Shaping a nanobody against an anti-sigma factor antagonist

The target is an anti-sigma factor antagonist from Bacteroidia, or possibly one domain of it. The site is largely helical, with hydrophobic side chains lying among polar and charged ones.

Target sequence: MNIETKQVNSITIMKLGETNRLYALNANIAKEKMNEFLSQPKSRLIVDFEEISFIDSSGFGALLSALKTSKEHKSFIKLCNINKDVMELIELMQLDSIFDILQDQTACINSFSSVE

Starting nanobody: QWQLVESGGGLVQAGGSLRLSCTASGFTVEDIPIGWYRQTAGNEREWVAFIFFEDFIRYADSVEGRFTISRDNAKNTVYLQMNSLKPEDTAVYYCAAFGFGGSIPRWIVYWGQGTPVTVSS

Computed backbone of the complex, before any changes:
């Protein structure tokens, strides 16, 4: 797994790449990277799933750990570019009500700006 | 083979308590999402509670504050403690496990057989 990061107006955008899976073999790497940013108070993280077509229980565990870290440190995580198959699973597991999921990076960036 | 067996259902008076058990074989409950669902005749299954590894826990609004989900990894069992039961809680209760293949890009929901709960007024 390759994790590319960039900054846009104090927002960190993290793109998960070099694999189409977030799963047991790479979930800990993604978790550690997300939590590194989210453990900083008021940090703003966007995770882009454009290349990801499959998430297993370890992958969802990584996302839930990141959500927990964001609540503990008053930081923010948004998810985007989630494909239809992954979104259907998220809805079945009742996780769509607790993650902030938007269409793409632009929507996520705008949602941070519109808080004002 | 992956199996789930629910137990602990029965008849109870309103305001009473029951503890449901969901015992897994063929896999460990620590490593996968486990949920409780319930169903009345002629209706779709309704989500009740969910527990993930690292003990991330969620409840449906209708049961929050009355029901508690927990896990005993040594017994490979997930519990649903149901307190302050109401007639509206009458249903068949099912546990479900979400099986994901690490090398297979597919998920499967495994259901138990169900355990009936009747709450009389």
């Amino acid at each position: 797994m390759n994790i590319e990061t960039k900054q846009v107006n104090s927002i960190t955008i993290m793109k998960l790449g070099e694999t189409n899976r977030l799963y047991a073999l790479n979930a800990n790497i993604a978790k550690e990277k997300m939590n590194e940013f989210l453990s900083q108070p008021k940090s703003r993280l966007i995770v882009d799933f454009e290349e990801i077509s499959f998430i297993d229980s370890s992958g969802f565990g990584a996302l839930l750990s990141a959500l927990k870290t964001s609540k503990e440190h008053k930081s923010f995580i948004k998810l985007c570019n989630i494909n239809k198959d992954v979104m259907e699973l998220i809805e079945l597991m009742q996780l769509d009500s607790i993650f902030d999921i938007l269409q793409d990076q632009t929507a996520c960036i705008n949602s941070f700006s519109s808080v004002e | 083979q992956w199996q789930l067996v629910e137990s602990g259902g029965g008849l109870v008076q309103a305001g009473g308590s029951l503890r449901l058990s969901c015992t897994a074989s063929g896999f460990t409950v620590e490593d996968i999402p486990i949920g409780w669902y319930r169903q009345t005749a002629g209706n779709e299954r309704e989500w009740v509670a969910f527990i993930f590894f690292e003990d991330f826990i969620r409840y449906a609004d209708s049961v929050e504050g009355r029901f508690t989900i927990s896990r005993d990894n040594a017994k490979n069992t997930v519990y649903l403690q149901m307190n302050s039961l109401k007639p509206e809680d009458t249903a068949v209760y099912y546990c479900a496990a979400f099986g994901f293949g690490g090398s297979i890009p597919r998920w499967i929901v495994y259901w138990g057989q169900g355990t009936p709960v009747t709450v009389s007024s």

Residues are numbered sequentially along each chain, not by an antibody scheme. All structures and binding outcomes here are computed rather than measured. At the start, the binder's CDR2 loop lies against target Leu64, Met93 and Leu95, while CDR3 reaches target Phe54, Leu89 and Leu92. Each candidate is made from, and compared with, the best so far, called the working design.

Does Phe52Tyr/Arg58Asn/Gly99Ile improve binding to the target? Yes, it is a predicted improvement. In CDR2, Tyr52 keeps the ring against target Leu64, Met93 and Leu95 and adds a hydrogen bond to the Met93 backbone, plausibly through its hydroxyl. Asn58 preserves the arginine's hydrogen bonds to target Gln94 and Ser97, and CDR3 position 99 makes no steady contact either way. The new bond may help, but no replacement is isolated. All three enter the working design.

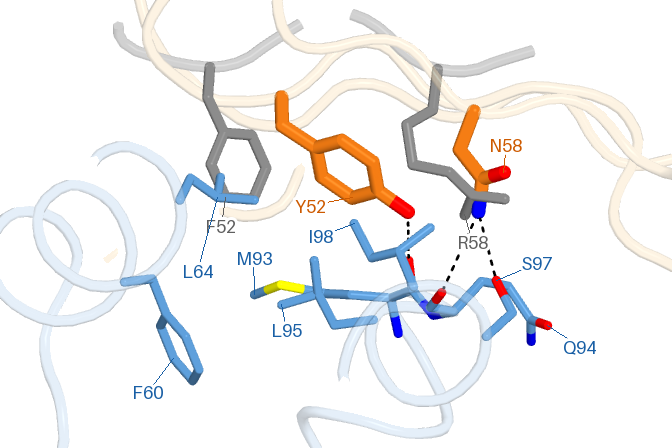
Phe52Tyr and Arg58Asn, with old side chains gray, new ones orange, and target residues including Met93, Gln94 and Ser97 blue. The close-ups each come from a single predicted structure, whose polar contacts are dashed; the description keeps to bonds found in a majority of the models.

Does Tyr52Leu/Phe53Arg/Phe98Tyr/Phe100Pro make this binder stickier? No, it is predicted to be far less sticky. In the working design, Tyr52 and Phe53 cover target Leu64 and its surroundings, while in CDR3 Phe98 meets target Leu92 and Met93, and Phe100 meets target Phe54 and Asp56. Removing three rings and bringing a charge to a greasy surface probably spoils that fit, though the candidate cannot be placed reliably enough to tell.

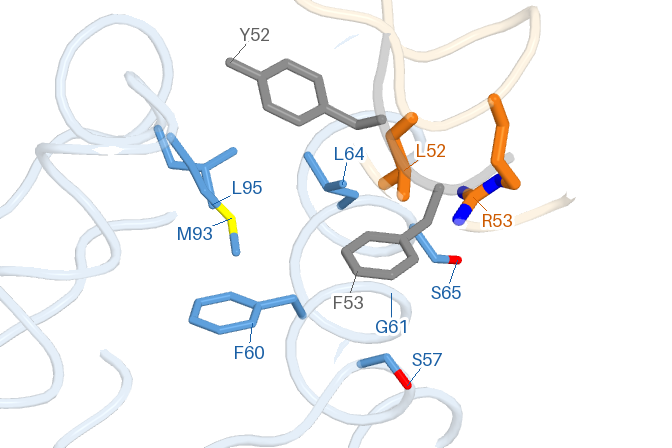
Tyr52Leu and Phe53Arg laid onto the earlier pose, near target Phe60, Leu64 and Met93.

Does Ile32Ala/Phe56Val/Pro105Glu weaken the interaction? No, the modelled interaction tightens. In CDR3, Pro105 only grazes target Phe54, whereas Glu105 rests against it and forms a salt bridge with target Arg21. In CDR2, the smaller Val56 keeps contact with target Leu64 but lets go of Lys68, and CDR1 position 32 has no lasting contact before or after. The charge pair is a plausible contributor, although the gain belongs to the set, which is carried forward.

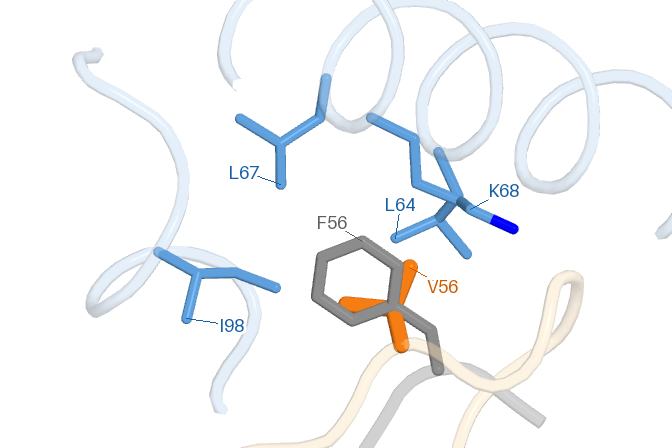
Phe56Val beside target Leu64, Leu67, Lys68 and Ile98.

Is Val56Trp an improvement in binding? No, it is a predicted regression. Valine touches only target Leu64, while tryptophan also reaches Leu67, Lys68 and Lys71. However, binder Phe53 loses target Gly61, and binder Glu54 loses target Leu64 and Ser65. The bulky ring seems to win its contacts at its neighbours' expense, so valine stays.

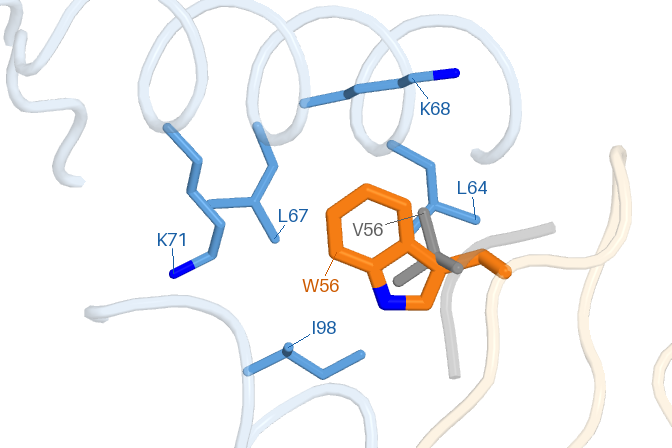
Val56Trp with target Leu64, Leu67, Lys68 and Lys71.

Does Tyr52Ile/Phe53Ser/Val56Met/Phe98Val make the nanobody stickier? No, far less sticky by prediction. The binder shifts, and Ile52 retains only target Leu95, with none of tyrosine's hydrogen bonds. Ser53 has no steady partner, Met56 lies against target Gly61 and Leu64, and Val98 trades target Leu92 and Met93 for Leu89. Smaller side chains probably cannot fill the space the three rings leave.

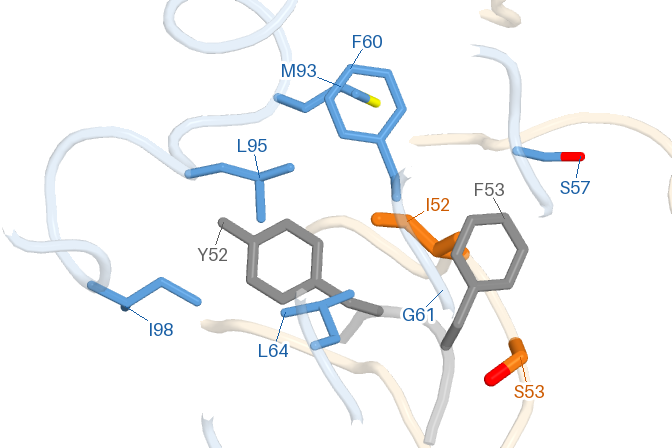
Tyr52Ile and Phe53Ser among target Phe60, Leu64, Met93 and Leu95.

Does Phe53Tyr weaken the interaction? No, the computed interaction is essentially unaffected. Either ring lies against target Ser57, Phe60, Gly61 and Leu64, where glycine's lack of a side chain leaves room for a flat group on the helix. The added hydroxyl finds no hydrogen bond to the target, and the working design keeps Phe53.

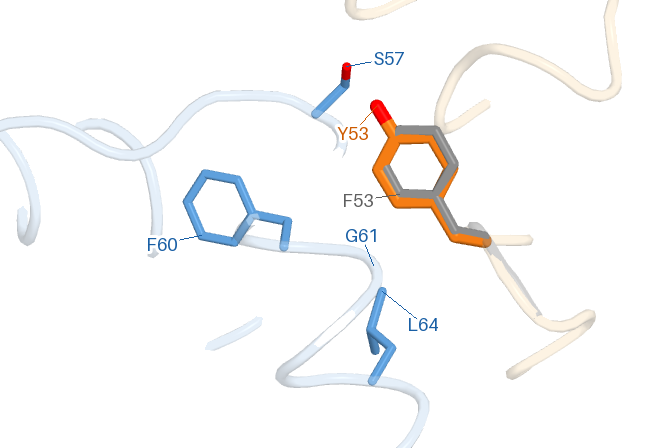
Phe53Tyr against target Ser57, Phe60, Gly61 and Leu64.

Does Tyr52Arg/Phe53Val/Phe98Met/Phe100Thr represent an improvement? No, the prediction is a large regression. The candidate gives up the rings that cover target Phe54, Phe60, Leu64 and Met93, and puts a charge at a position with hydrophobic partners. Either could be costly, but without a trustworthy model of the complex the cause remains open.

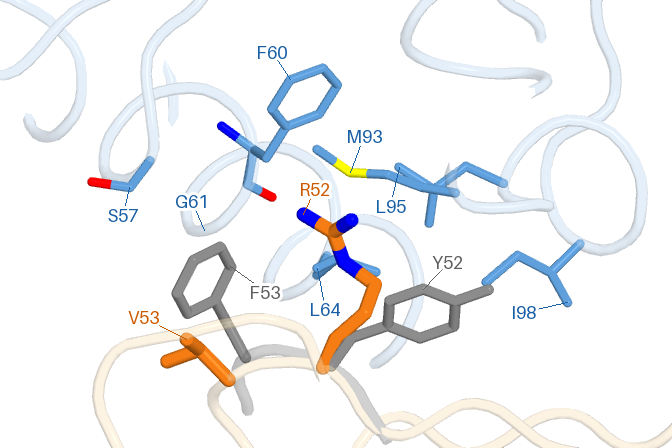
Tyr52Arg and Phe53Val laid onto the earlier pose, with target Phe60, Leu64 and Leu95.

Does Phe50Trp make the binder stickier? No, it is expected to be about equally sticky. This CDR2 position touches target Met93 and Gln94 with either ring, and tryptophan adds a hydrogen bond to the Met93 backbone. Meanwhile binder Pro33 gains contact with that methionine and binder Trp107 loses it. The changes may cancel, and the replacement is not kept.

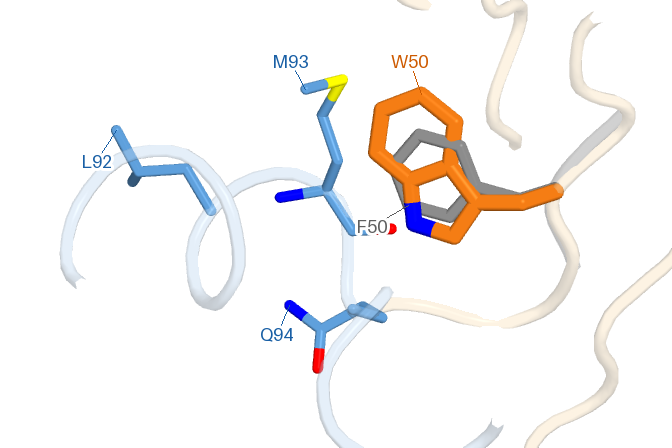
Phe50Trp beside target Leu92, Met93 and Gln94.

Does Phe50Tyr loosen the binder's hold? No, the predicted interaction tightens. Tyrosine sits against target Met93 and Gln94 just as phenylalanine does, so the contacts do not explain the gain. Tyr50 joins the working design.

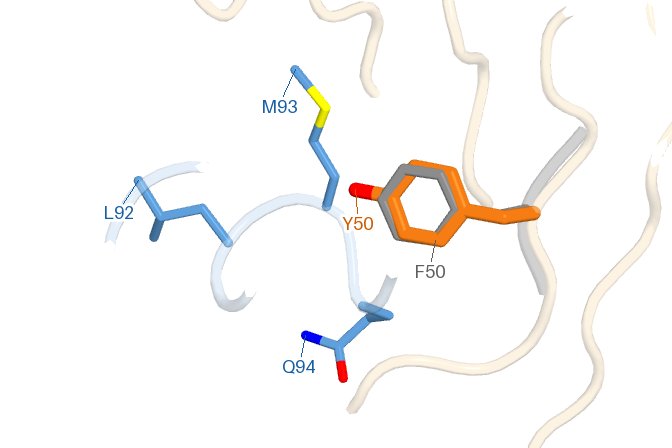
Phe50Tyr beside target Leu92, Met93 and Gln94.

Does Thr28Ala/Pro33Val/Tyr50Phe/Gly102Arg improve binding? Yes, computed binding improves. In CDR3, where glycine has no steady contact, Arg102 forms a salt bridge with target Asp56 and a hydrogen bond to target Ser58. In CDR1, Val33 settles against target Met93, which proline only brushes, while position 28 stays out of the interface. Position 50 returns to phenylalanine with the same partners. Both charge pairing and hydrophobic packing could contribute, and all four replacements are carried forward.

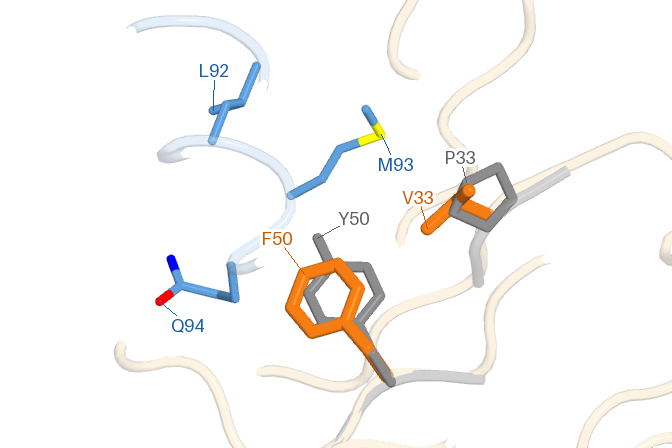
Tyr50Phe and Pro33Val near target Leu92, Met93 and Gln94.

Is the binder stickier with Phe53Tyr/Asn58Met/Phe98Val? No, it is modelled as far less sticky, and it shifts on the target. Met58 lacks asparagine's hydrogen bonds to target Gln94 and Ser97 and moves to Leu64, Leu67 and Lys68. Val98 keeps target Met93 but swaps Leu92 for Leu89, and binder Tyr53 loses steady contact. Since Phe53Tyr alone is tolerated in an earlier design, suspicion falls on the other two replacements or on the combination.

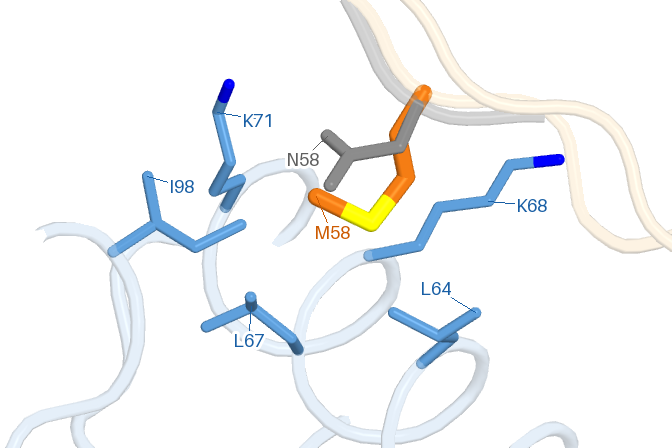
Asn58Met, with the old binder laid onto the new pose, near target Leu64, Leu67 and Lys68.

Does Phe50Leu/Tyr52Arg/Phe53Ile weaken the interaction? Yes, the predicted interaction weakens greatly, and no dependable binding arrangement emerges. The working design's three CDR2 rings span the target from Ser57 and Leu64 across to Met93 and Gln94. Leucine and isoleucine remain hydrophobic but lack flat faces, and arginine is costly to bury, so both shape and charge may be at fault.

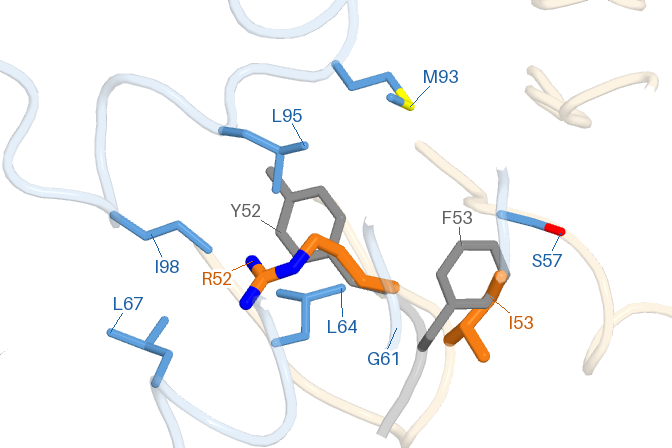
Tyr52Arg and Phe53Ile laid onto the earlier pose, by target Gly61, Leu64 and Met93.

Is Phe50Glu/Tyr52Ser/Phe53Pro an improvement? No, it is a large regression in predicted binding. The nanobody takes a different pose, in which neither Ser52 nor Pro53 holds the target. Glu50 leaves target Met93 and Gln94 and hydrogen-bonds to target Ser58, but lies near the like charge of target Asp56. These polar contacts appear a poor substitute for aromatic packing.

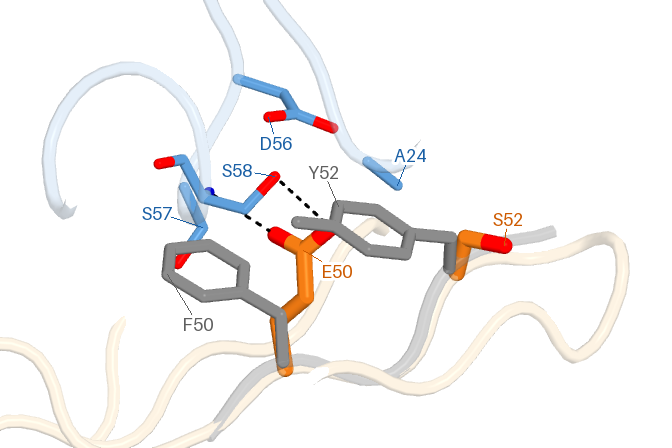
Phe50Glu and Tyr52Ser, with the old binder laid onto the new pose, near target Asp56, Ser57 and Ser58.

Does Glu105Asp make the binder stickier? No, about equally sticky in the prediction. Aspartate is a carbon shorter but still forms the salt bridge with target Arg21, perhaps because the long, flexible arginine can meet either acid. Glu105 stays.

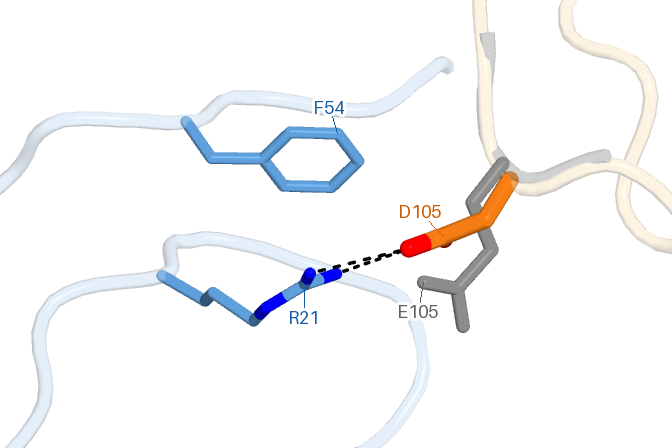
Glu105Asp with target Arg21 and Phe54.

Does Arg102Gln weaken the interaction? No, modelled binding is essentially unaffected. Glutamine gives up the salt bridge to target Asp56 and the hydrogen bond to target Ser58, merely skimming Asp56 and Ser57, while binder Glu105 picks up contact with target Phe54. The arginine's bonds may be worth little overall, as is common where water competes for charged groups. The working design retains Arg102.

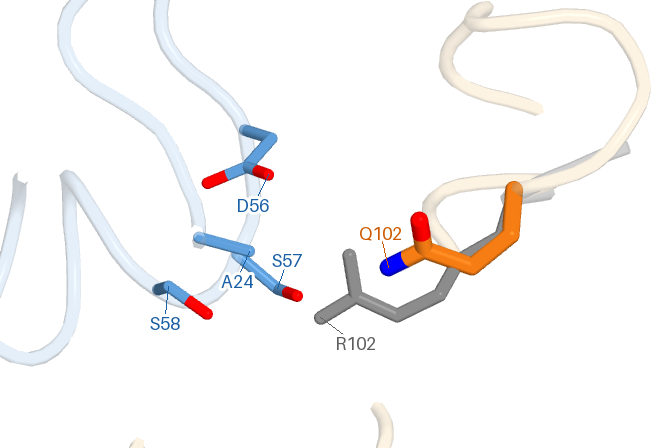
Arg102Gln near target Ala24, Asp56, Ser57 and Ser58.

Does Tyr52Ile represent an improvement in binding? No, it is a large predicted regression. Tyrosine touches target Leu64, Met93, Leu95 and Ile98 and hydrogen-bonds to the backbone of Met93 and Gln94. Isoleucine touches only target Gly61 and Leu64, the binder shifts, and its Trp47 and Phe50 lose target Gln94. Because this replacement stands alone, it suggests that Tyr52 anchors the pose and that hydrophobicity by itself is not enough there.

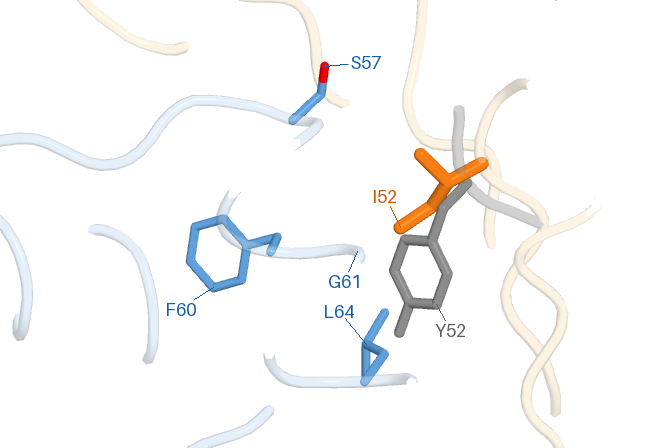
Tyr52Ile, with the old binder laid onto the new pose, beside target Phe60, Gly61 and Leu64.

The best design overall is the working design formed by Thr28Ala/Pro33Val/Tyr50Phe/Gly102Arg. It is predicted to bind far better than the start, from which it differs by Thr28Ala/Ile32Ala/Pro33Val/Phe52Tyr/Phe56Val/Arg58Asn/Gly99Ile/Gly102Arg/Pro105Glu, and its interface is modelled with confidence.

Final sequence: QWQLVESGGGLVQAGGSLRLSCTASGFAVEDAVIGWYRQTAGNEREWVAFIYFEDVINYADSVEGRFTISRDNAKNTVYLQMNSLKPEDTAVYYCAAFIFGRSIERWIVYWGQGTPVTVSS

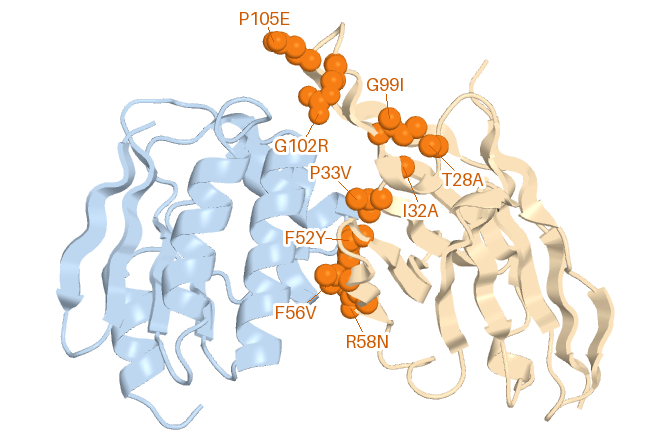
The whole final complex, with the target pale blue, the binder pale orange and side chains that differ from the start as orange spheres.

What does this target want from a binder? The predictions favor an aromatic cluster over the target surface around Leu64 and Met93. The clearest case is binder Tyr52, which combines hydrophobic packing with hydrogen bonds to the target backbone. Around it, they favor phenylalanine or tyrosine at binder position 53 and a ring at 50, where tyrosine does best as a single replacement although the final design has phenylalanine. Binder Phe98, Phe100 and a hydrogen-bonding residue at 58 also look worth keeping, though they are only changed in groups. The binder's framework Trp47 and CDR3 Trp107 add contacts but are untested.

Beyond that cluster, the favored designs carry compact valines at binder positions 33 and 56 and an acid of either length at 105, facing target Arg21. Binder position 102 accepts arginine or glutamine. The predictions argue against tryptophan at 56, isoleucine at 52, and stripping several of the central rings at once.